# Fitting a minibinder to the UPF0235 protein HZB57_06975

The surface that the binder covers on HZB57_06975, a UPF0235 protein from Pseudomonadota, consists of loops flanked by strands and part of a helix. Prolines and a valine offer nonpolar patches, while arginines and lysines supply positive charge.

Target sequence: MNTSESRWYHWDGADLILAVHLQPRARQDEIVGAHGDRLKIRITAPPVDGKANAHLIRFLAATCGVATSAVELLAGTSGRDKRVRIRAPRQLPPPLPPQPNP

Starting binder, 93 residues: SDEEAVFRFVRRNARSDDDILDLLFAALREEWRERGEPEDPEFGDDEWRAFGNMFEALQYAMRGDFDAARRIIRGMRDAPRFLRRMRRVIRNA

Modelled complex:
Amino acid sequence: MNTSESRWYHWDGADLILAVHLQPRARQDEIVGAHGDRLKIRITAPPVDGKANAHLIRFLAATCGVATSAVELLAGTSGRDKRVRIRAPRQLPPPLPPQPNP
Amino acid sequence: SDEEAVFRFVRRNARSDDDILDLLFAALREEWRERGEPEDPEFGDDEWRAFGNMFEALQYAMRGDFDAARRIIRGMRDAPRFLRRMRRVIRNA
């Protein structure tokens, strides 16, 4: 059983799974912090699902030091609540603790 | 009608998604101002859905497919208010 699981993230092997609450049309891209069962992320993209999703993928790829192809939207293709897989991240988003078994 | 005015304006004047977005945000800023909202209030679920649906409808209008645009508008509870505000923005531009 994976013991690193939390409300807004868990590890699936080397992959990081995030539950995201997305705030569009922000002044700048930033990770705000935990917000209920989700990680609140501000992005500059408009609240249009295709644009917001693409922008979120690019932002997380850059944040985690991976190619955009390593970031996959698992759920929430529409709306502001998303689930995302990040394959083998090289860097972790600020509020995450280090992976238990690096 | 507000719908016809907005669709015709978009068909004649919008060249890209950015032109549609500019119109939509101008309409929202006027609504937020009238409600006394902060300059950039956070989008709720209903607002996100309404924005996305109207954006899709106006994409159809930009391409000249007013029937597809109308089908989307017919499913939106808040479409008349949104269209009225966009028409107002168009007249004041």
């Amino acid at each position: 059983m994976n013991t690193s699981e939390s409300r807004w993230y868990h590890w699936d092997g080397a992959d990081l799974i995030l539950a995201v609450h997305l705030q569009p049309r922000a002044r700048q891209d930033e990770i705000v912090g935990a917000h209920g069962d989700r990680l609140k992320i501000r992005i500059t993209a408009p609240p249009v699902d295709g644009k917001a999703n693409a922008h979120l993928i690019r932002f997380l790829a850059a944040t985690c030091g991976v190619a955009t192809s390593a970031v996959e939207l698992l759920a929430g293709t529409s709306g502001r609540d998303k689930r995302v897989r990040i394959r083998a991240p090289r860097q972790l988003p600020p509020p995450l603790p280090p992976q238990p078994n690096p | 009608s507000d719908e016809e005015a907005v669709f015709r304006f978009v068909r004649r004047n919008a060249r890209s998604d950015d032109d549609i977005l500019d119109l939509l945000f101008a309409a929202l800023r006027e609504e937020w101002r009238e409600r006394g909202e902060p300059e950039d209030p956070e989008f709720g679920d209903d607002e996100w859905r309404a924005f996305g649906n109207m954006f899709e409808a106006l994409q159809y209008a930009m391409r000249g497919d007013f029937d597809a645009a109308r089908r989307i508008i017919r499913g939106m509870r808040d479409a008349p208010r949104f269209l009225r505000r966009m028409r107002r923005v168009i007249r004041n531009a």

The binder meets this surface with helix 2, helix 3 and the loop between them. All structures and binding effects described here are computed, and none comes from an experiment. Each mutant is made from, and compared with, the best design so far, called the reference. Mutated residues always belong to the binder.

## 1. Phe51→Trp

Phe51, in helix 3, rests against target Pro47 and Val48. The predicted effect of Phe51→Trp on binding is a severe impairment. No reliable binding geometry emerges, which suggests that the larger indole does not fit. The starting design remains the reference.

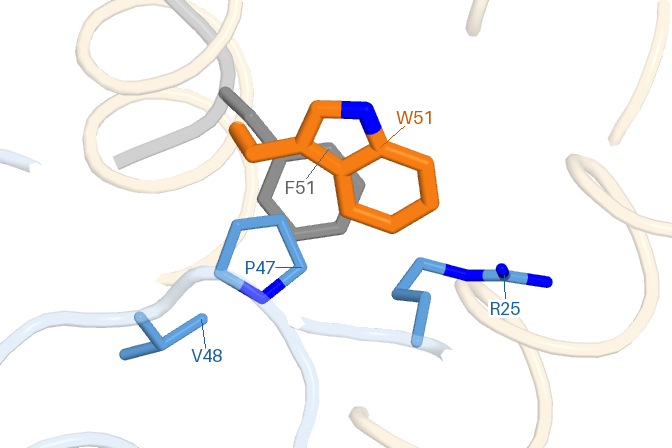
Phe51→Trp, with the old side chain gray, the new one orange, and target Arg25, Pro47 and Val48 blue. In every panel, a dashed line is a polar contact in that particular model; the discussion ignores those that don't recur across predictions.

## 2. Phe43→Tyr/Trp48→Met

Loop residue Phe43 touches target Pro24 and Pro47 and makes a backbone hydrogen bond to Arg80. Trp48, in helix 3, lies among target Leu22, Pro24, Pro47, Ala52, Gly79 and Arg80 and hydrogen-bonds to Asp49. With both mutations, predicted affinity falls steeply, and the binder's placement becomes uncertain. Methionine lacks the indole's broad face and hydrogen-bond donor, though either change could be responsible.

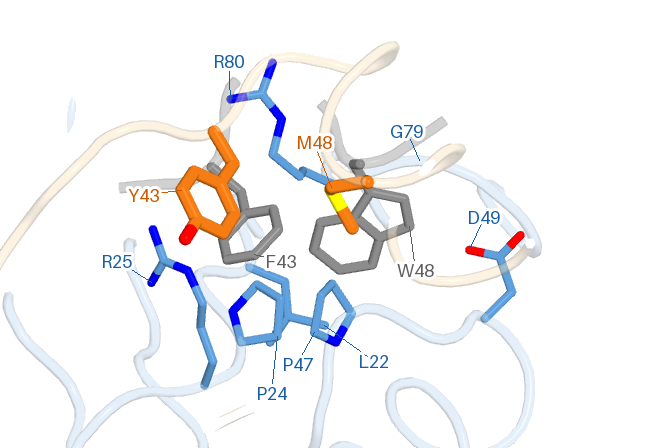
Phe43→Tyr/Trp48→Met among target residues including Pro24, Pro47, Asp49 and Arg80.

## 3. Arg29→Asp

Arg29, in helix 2, holds its positive charge close to target Arg25. With aspartate there, modelled binding improves. Asp29 forms a salt bridge with that arginine, probably turning repulsion into attraction. This mutant becomes the reference.

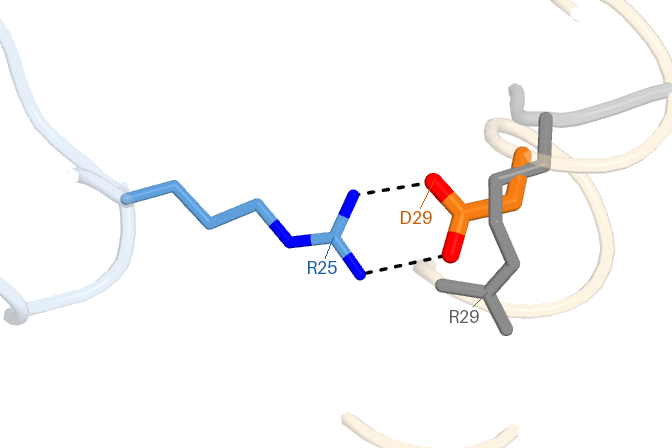
Arg29→Asp beside target Arg25.

## 4. Gly44→Tyr/Asp45→Glu/Trp48→Asp

Gly44 grazes target Arg80, Asp45 forms a salt bridge with it, and Trp48 sits against the target's prolines. For this mutant, binding is predicted to deteriorate greatly, with no dependable model of the complex. A carboxylate is likely a poor substitute for the indole, but its effect is not isolated.

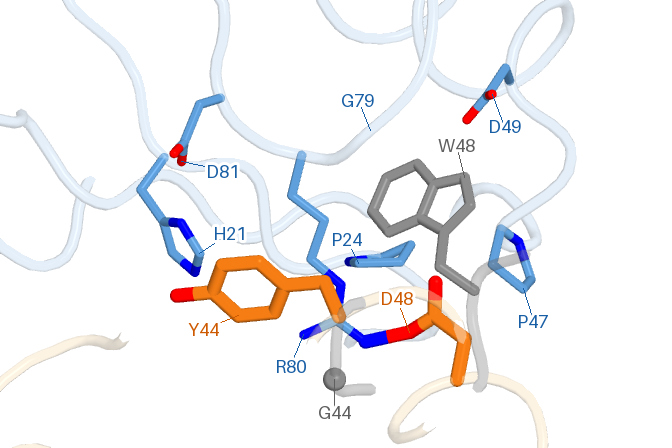
Gly44→Tyr and Trp48→Asp near target Pro24, Pro47, Asp49 and Arg80.

## 5. Glu42→Met

Loop residue Glu42 lies against target Gln23 and pairs with the charge of Lys40. The prediction for Glu42→Met is a major impairment. The binder finds no convincing position, perhaps because a nonpolar side chain is ill suited to this polar, basic patch.

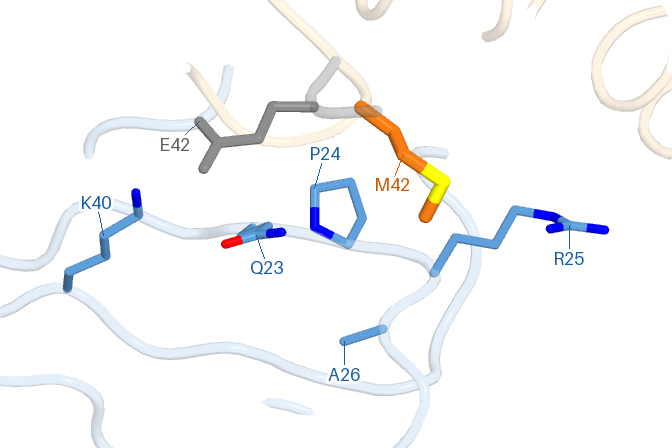
Glu42→Met near target Gln23 and Lys40.

## 6. Leu21→Asp

Leu21, in helix 2, covers target Pro46. With Leu21→Asp, computed affinity falls sharply. Asp21 still touches the proline and gains a salt bridge to target Arg25, while target Lys51 switches partners from binder Asp17 to Asp18. The cost of stripping water from a charge beside a proline ring may outweigh the new ion pair.

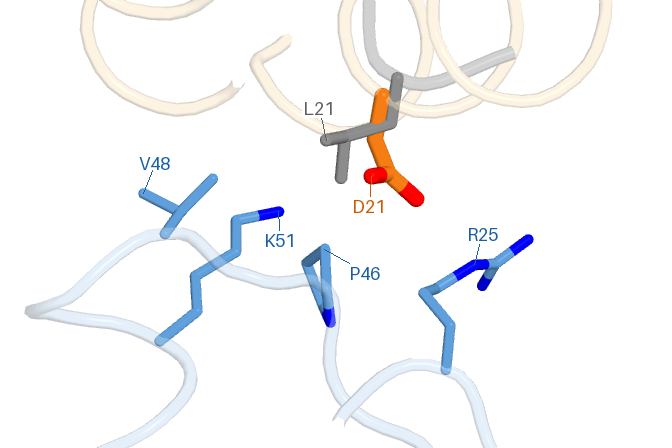
Leu21→Asp with target Arg25, Pro46, Val48 and Lys51.

## 7. Glu42→Gln

This mutation keeps the shape of Glu42 and removes the charge that pairs with target Lys40. Predicted binding suffers badly, and the bound arrangement is unresolved. Since the two side chains are so alike in size, the carboxylate itself appears to matter.

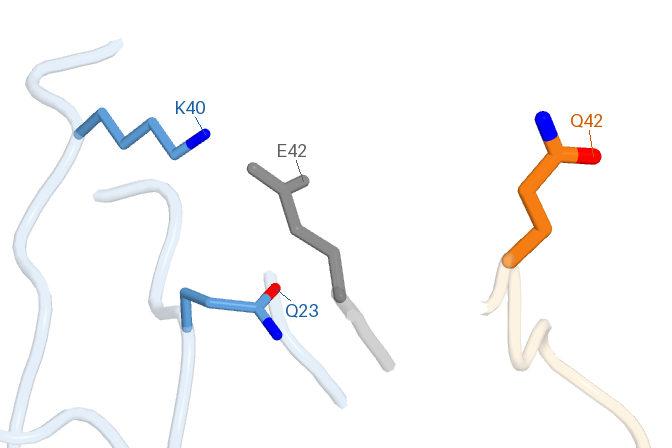
Glu42→Gln, overlaid on the reference pose, with target Gln23 and Lys40.

## 8. Asp29→Gln/Phe43→Asn/Asp45→Trp

Asp29 and Asp45 pair with target Arg25 and Arg80, respectively, and Phe43 contacts target Pro24, Arg25 and Pro47. For this mutant, binding is expected to deteriorate greatly. No trustworthy complex results, plausibly because acidic partners and aromatic packing disappear together.

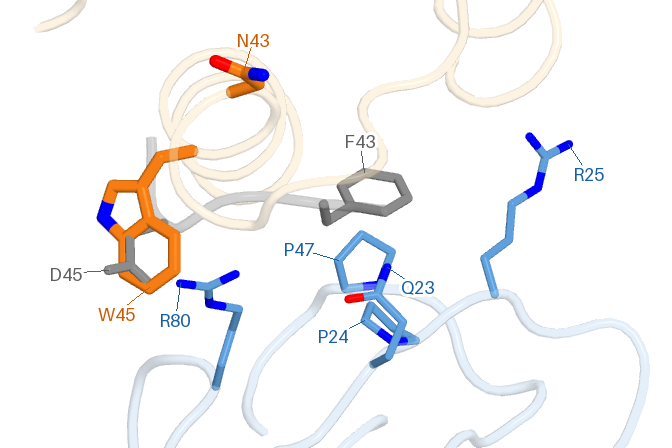
Phe43→Asn and Asp45→Trp, overlaid on the reference pose, near target Pro24, Arg25, Pro47 and Arg80.

## 9. Leu21→Phe/Trp48→His

Leu21 meets target Pro46, while Trp48 spans target Pro24 and Pro47. The computed result is a severe impairment, without a well-defined binding mode. Histidine may be too small and polar, phenylalanine too bulky, or both.

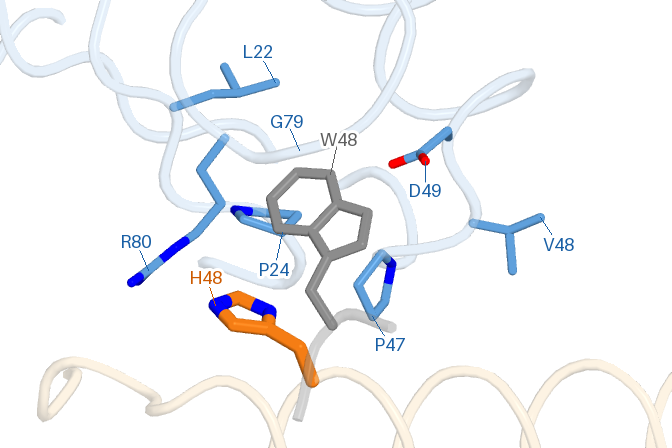
Trp48→His near target Pro24, Pro47, Asp49 and Arg80.

## 10. Phe25→Tyr/Gly44→Asp

Phe25, in helix 2, lies across target Arg25, Pro46 and Pro47, and Gly44 only brushes target Arg80. With these mutations, predicted affinity rises. Tyr25 keeps target Arg25 and Pro46, Asp44 stays marginal, and binder Phe43 loses contact with target Pro24. These contacts do not explain the gain, although added negative charge may suit the basic surface. Both mutations enter the reference.

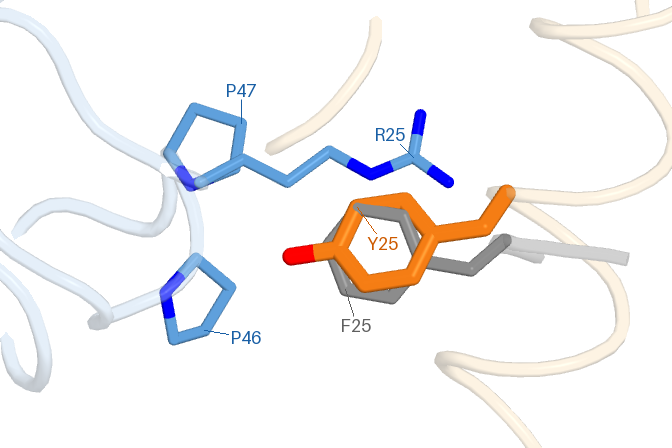
Phe25→Tyr beside target Arg25, Pro46 and Pro47.

## 11. Trp32→Asp/Asp40→Asn/Trp48→Ser

Trp32 skims target Arg25, Asp40 lightly touches target Gln23 and Arg27, and Trp48 is central to the interface. Here modelled binding suffers heavily, and the binder cannot be placed with confidence. The gap left by serine is a likely cause, though the other mutations may contribute.

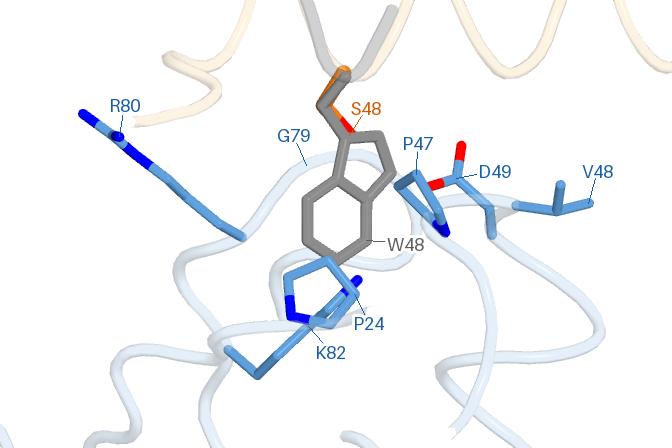
Trp48→Ser, overlaid on the reference pose, near target Pro24, Pro47, Asp49 and Arg80.

## 12. Phe43→Tyr

Phe43 now rests on target Arg25 and Pro47, with a backbone hydrogen bond to Arg80. For the tyrosine mutant, binding is predicted to deteriorate. Tyr43 keeps these contacts and adds target Pro24, so lost contacts are not the explanation. Its hydroxyl may be poorly accommodated.

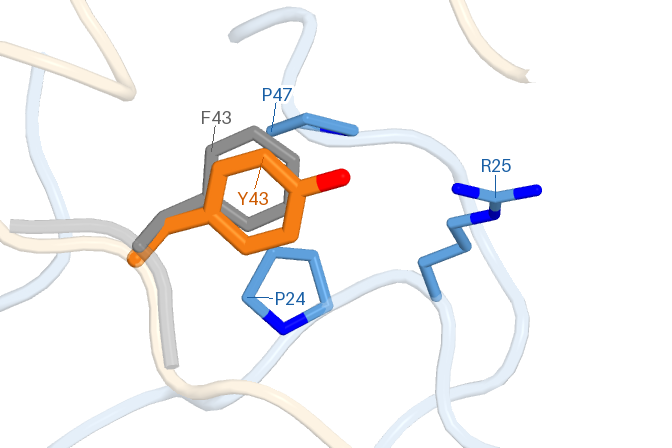
Phe43→Tyr beside target Pro24, Arg25 and Pro47.

## 13. Tyr25→Trp/Phe43→Tyr

Tyr25 touches target Arg25 and Pro46, and Phe43 touches target Arg25 and Pro47. Enlarging both rings brings a large predicted impairment and leaves the geometry in doubt. The loss exceeds that from Phe43→Tyr alone, suggesting that Trp25 is too bulky, at least in this pairing.

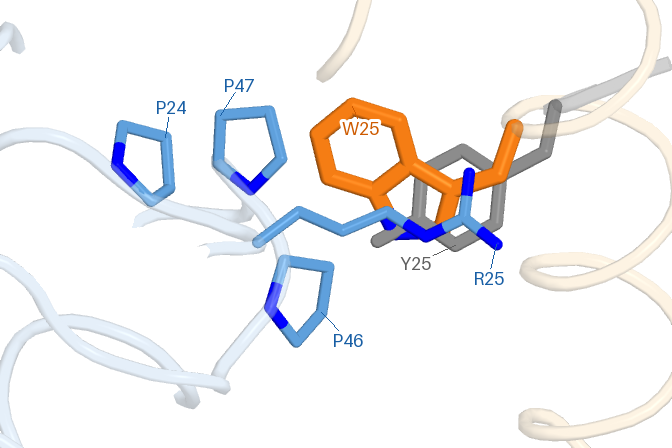
Tyr25→Trp with target Pro24, Arg25, Pro46 and Pro47.

## 14. Trp32→Ile/Asp45→Gln/Trp48→Leu

Trp32 scarcely reaches target Arg25, whereas Asp45 and Trp48 both engage target Arg80. With these mutations, computed affinity falls steeply, and no credible arrangement emerges. Removing the acid and the broad indole together probably undermines the hold of helix 3.

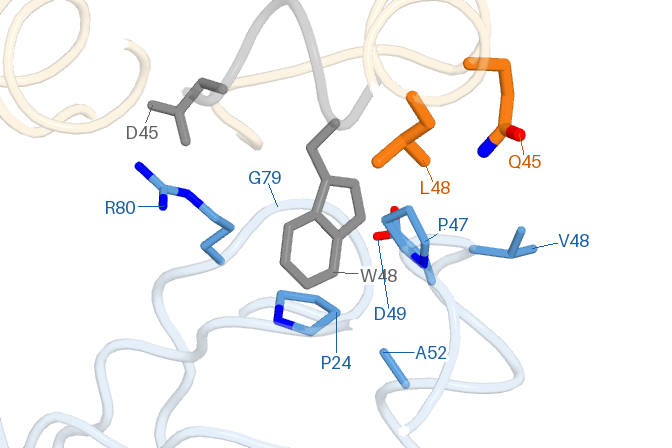
Asp45→Gln and Trp48→Leu near target Pro24, Pro47, Asp49 and Arg80.

## 15. Glu39→Gln/Glu42→Arg

In the binder's loop, Glu39 pairs with target Arg27, while Glu42 engages target His21, Gln23 and Lys40. When both are replaced, predicted binding suffers. Gln39 makes no lasting contact and Arg42 merely grazes target Gln23, although binder Phe43 regains target Pro24. The basic patch seems to prefer an acidic loop.

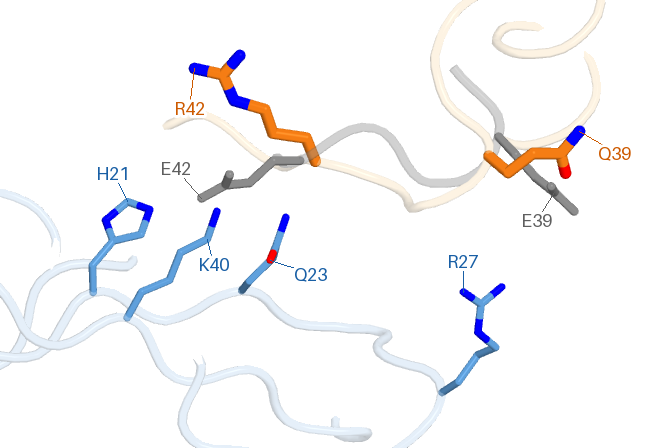
Glu39→Gln/Glu42→Arg with target His21, Gln23, Arg27 and Lys40.

## 16. Phe51→Leu

The ring of Phe51 covers target Pro47 and Val48. For the leucine mutant, modelled binding deteriorates greatly. The binder shifts, bringing Leu51 against target Pro24 and Pro47. Binder Asp40 gains a salt bridge to target Lys40, but Asp29 loses target Arg25 and Tyr25 leaves target Pro46. As tryptophan also fares poorly here, the shape of phenylalanine may keep the interface aligned.

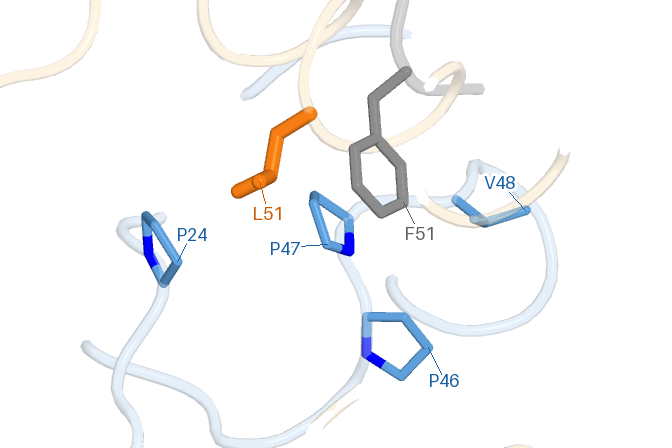
Phe51→Leu with target Pro24, Pro46, Pro47 and Val48.

## 17. Asp2→Val

Asp2, in helix 1, has no persistent contact with the target. Asp2→Val is predicted to leave binding about the same. Valine makes no steady contact either, which probably explains the indifference. The reference keeps Asp2.

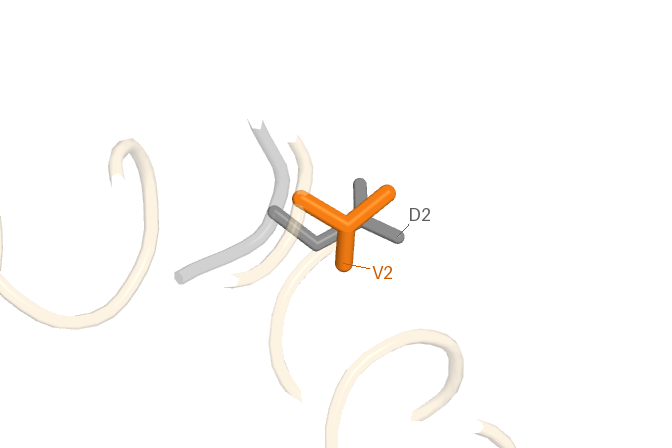
Asp2→Val, with no target residue near enough to be drawn.

## 18. Tyr25→Phe/Glu39→Asp/Phe55→Ile

Tyr25 meets target Arg25 and Pro46, Glu39 pairs with target Arg27, and Phe55, in helix 3, covers target Val48 and Lys51. With these mutations, expected affinity falls sharply. Phe25 trades target Pro46 for Pro47, Asp39 touches target Arg27 without a salt bridge, and Ile55 hardly reaches target Val48. Binder Asp17 also loses target Lys51. These losses apparently outweigh new hydrogen bonds from binder Asp40 and Pro41.

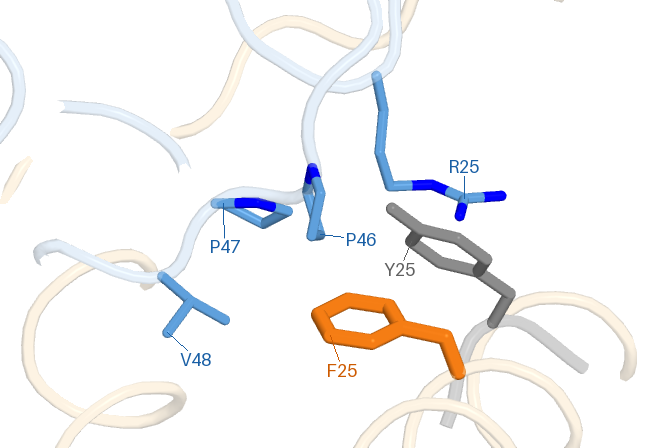
Tyr25→Phe with target Arg25, Pro46, Pro47 and Val48.

## 19. Leu21→Ile/Glu42→Asp/Arg85→Glu

Leu21 rests on target Pro46, Glu42 engages target His21, Gln23 and Lys40, and Arg85, in helix 5, makes no steady contact. With this combination, predicted binding improves, and all three mutations enter the reference.

Ile21 reaches target Lys51 as well as Pro46, and binder Phe43 regains target Pro24. Asp42 keeps the hydrogen bond to target His21 and the contact with Gln23 but loses the salt bridge, while binder Asp45 now lies near the like charge of target Asp81. Better packing or a more negative overall charge may compensate, but no single mutation can be credited.

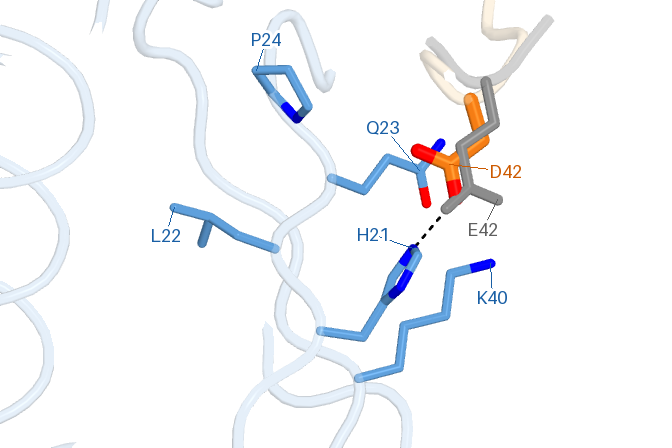
Glu42→Asp near target His21, Gln23 and Lys40.

## What the target asks of a binder

The best design is mutant 19, which carries Leu21→Ile/Phe25→Tyr/Arg29→Asp/Glu42→Asp/Gly44→Asp/Arg85→Glu. It is predicted to bind far better than the starting design, with a confidently modelled interface.

Final sequence: SDEEAVFRFVRRNARSDDDIIDLLYAALDEEWRERGEPEDPDFDDDEWRAFGNMFEALQYAMRGDFDAARRIIRGMRDAPRFLREMRRVIRNA

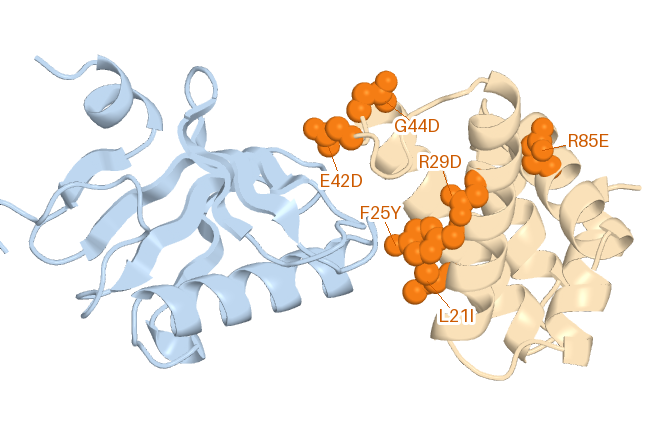
The final complex, with the target pale blue, the binder pale orange, and side chains that differ from the start as orange spheres.

The predictions favor an aromatic core of binder Phe43, Trp48, Phe51 and Phe55 over target Pro24, Pro47 and Val48. Single mutations support phenylalanine at positions 43 and 51. Every mutant lacking Trp48 fares far worse, although each also carries other changes. Beside target Pro46, the favored arrangement is an aliphatic side chain at binder position 21 and a single aromatic ring at 25.

Around this core, the predictions favor acids: binder Asp17, Asp29, Glu39 and Asp45 opposite target Lys51, Arg25, Arg27 and Arg80, respectively, with the clearest evidence for Asp29. Binder position 42 also prefers a carboxylate, even without a salt bridge to target Lys40. The models argue against a positive charge facing target Arg25, an acid at binder position 21, a neutral or basic residue at 42, and changes to the size of the core rings.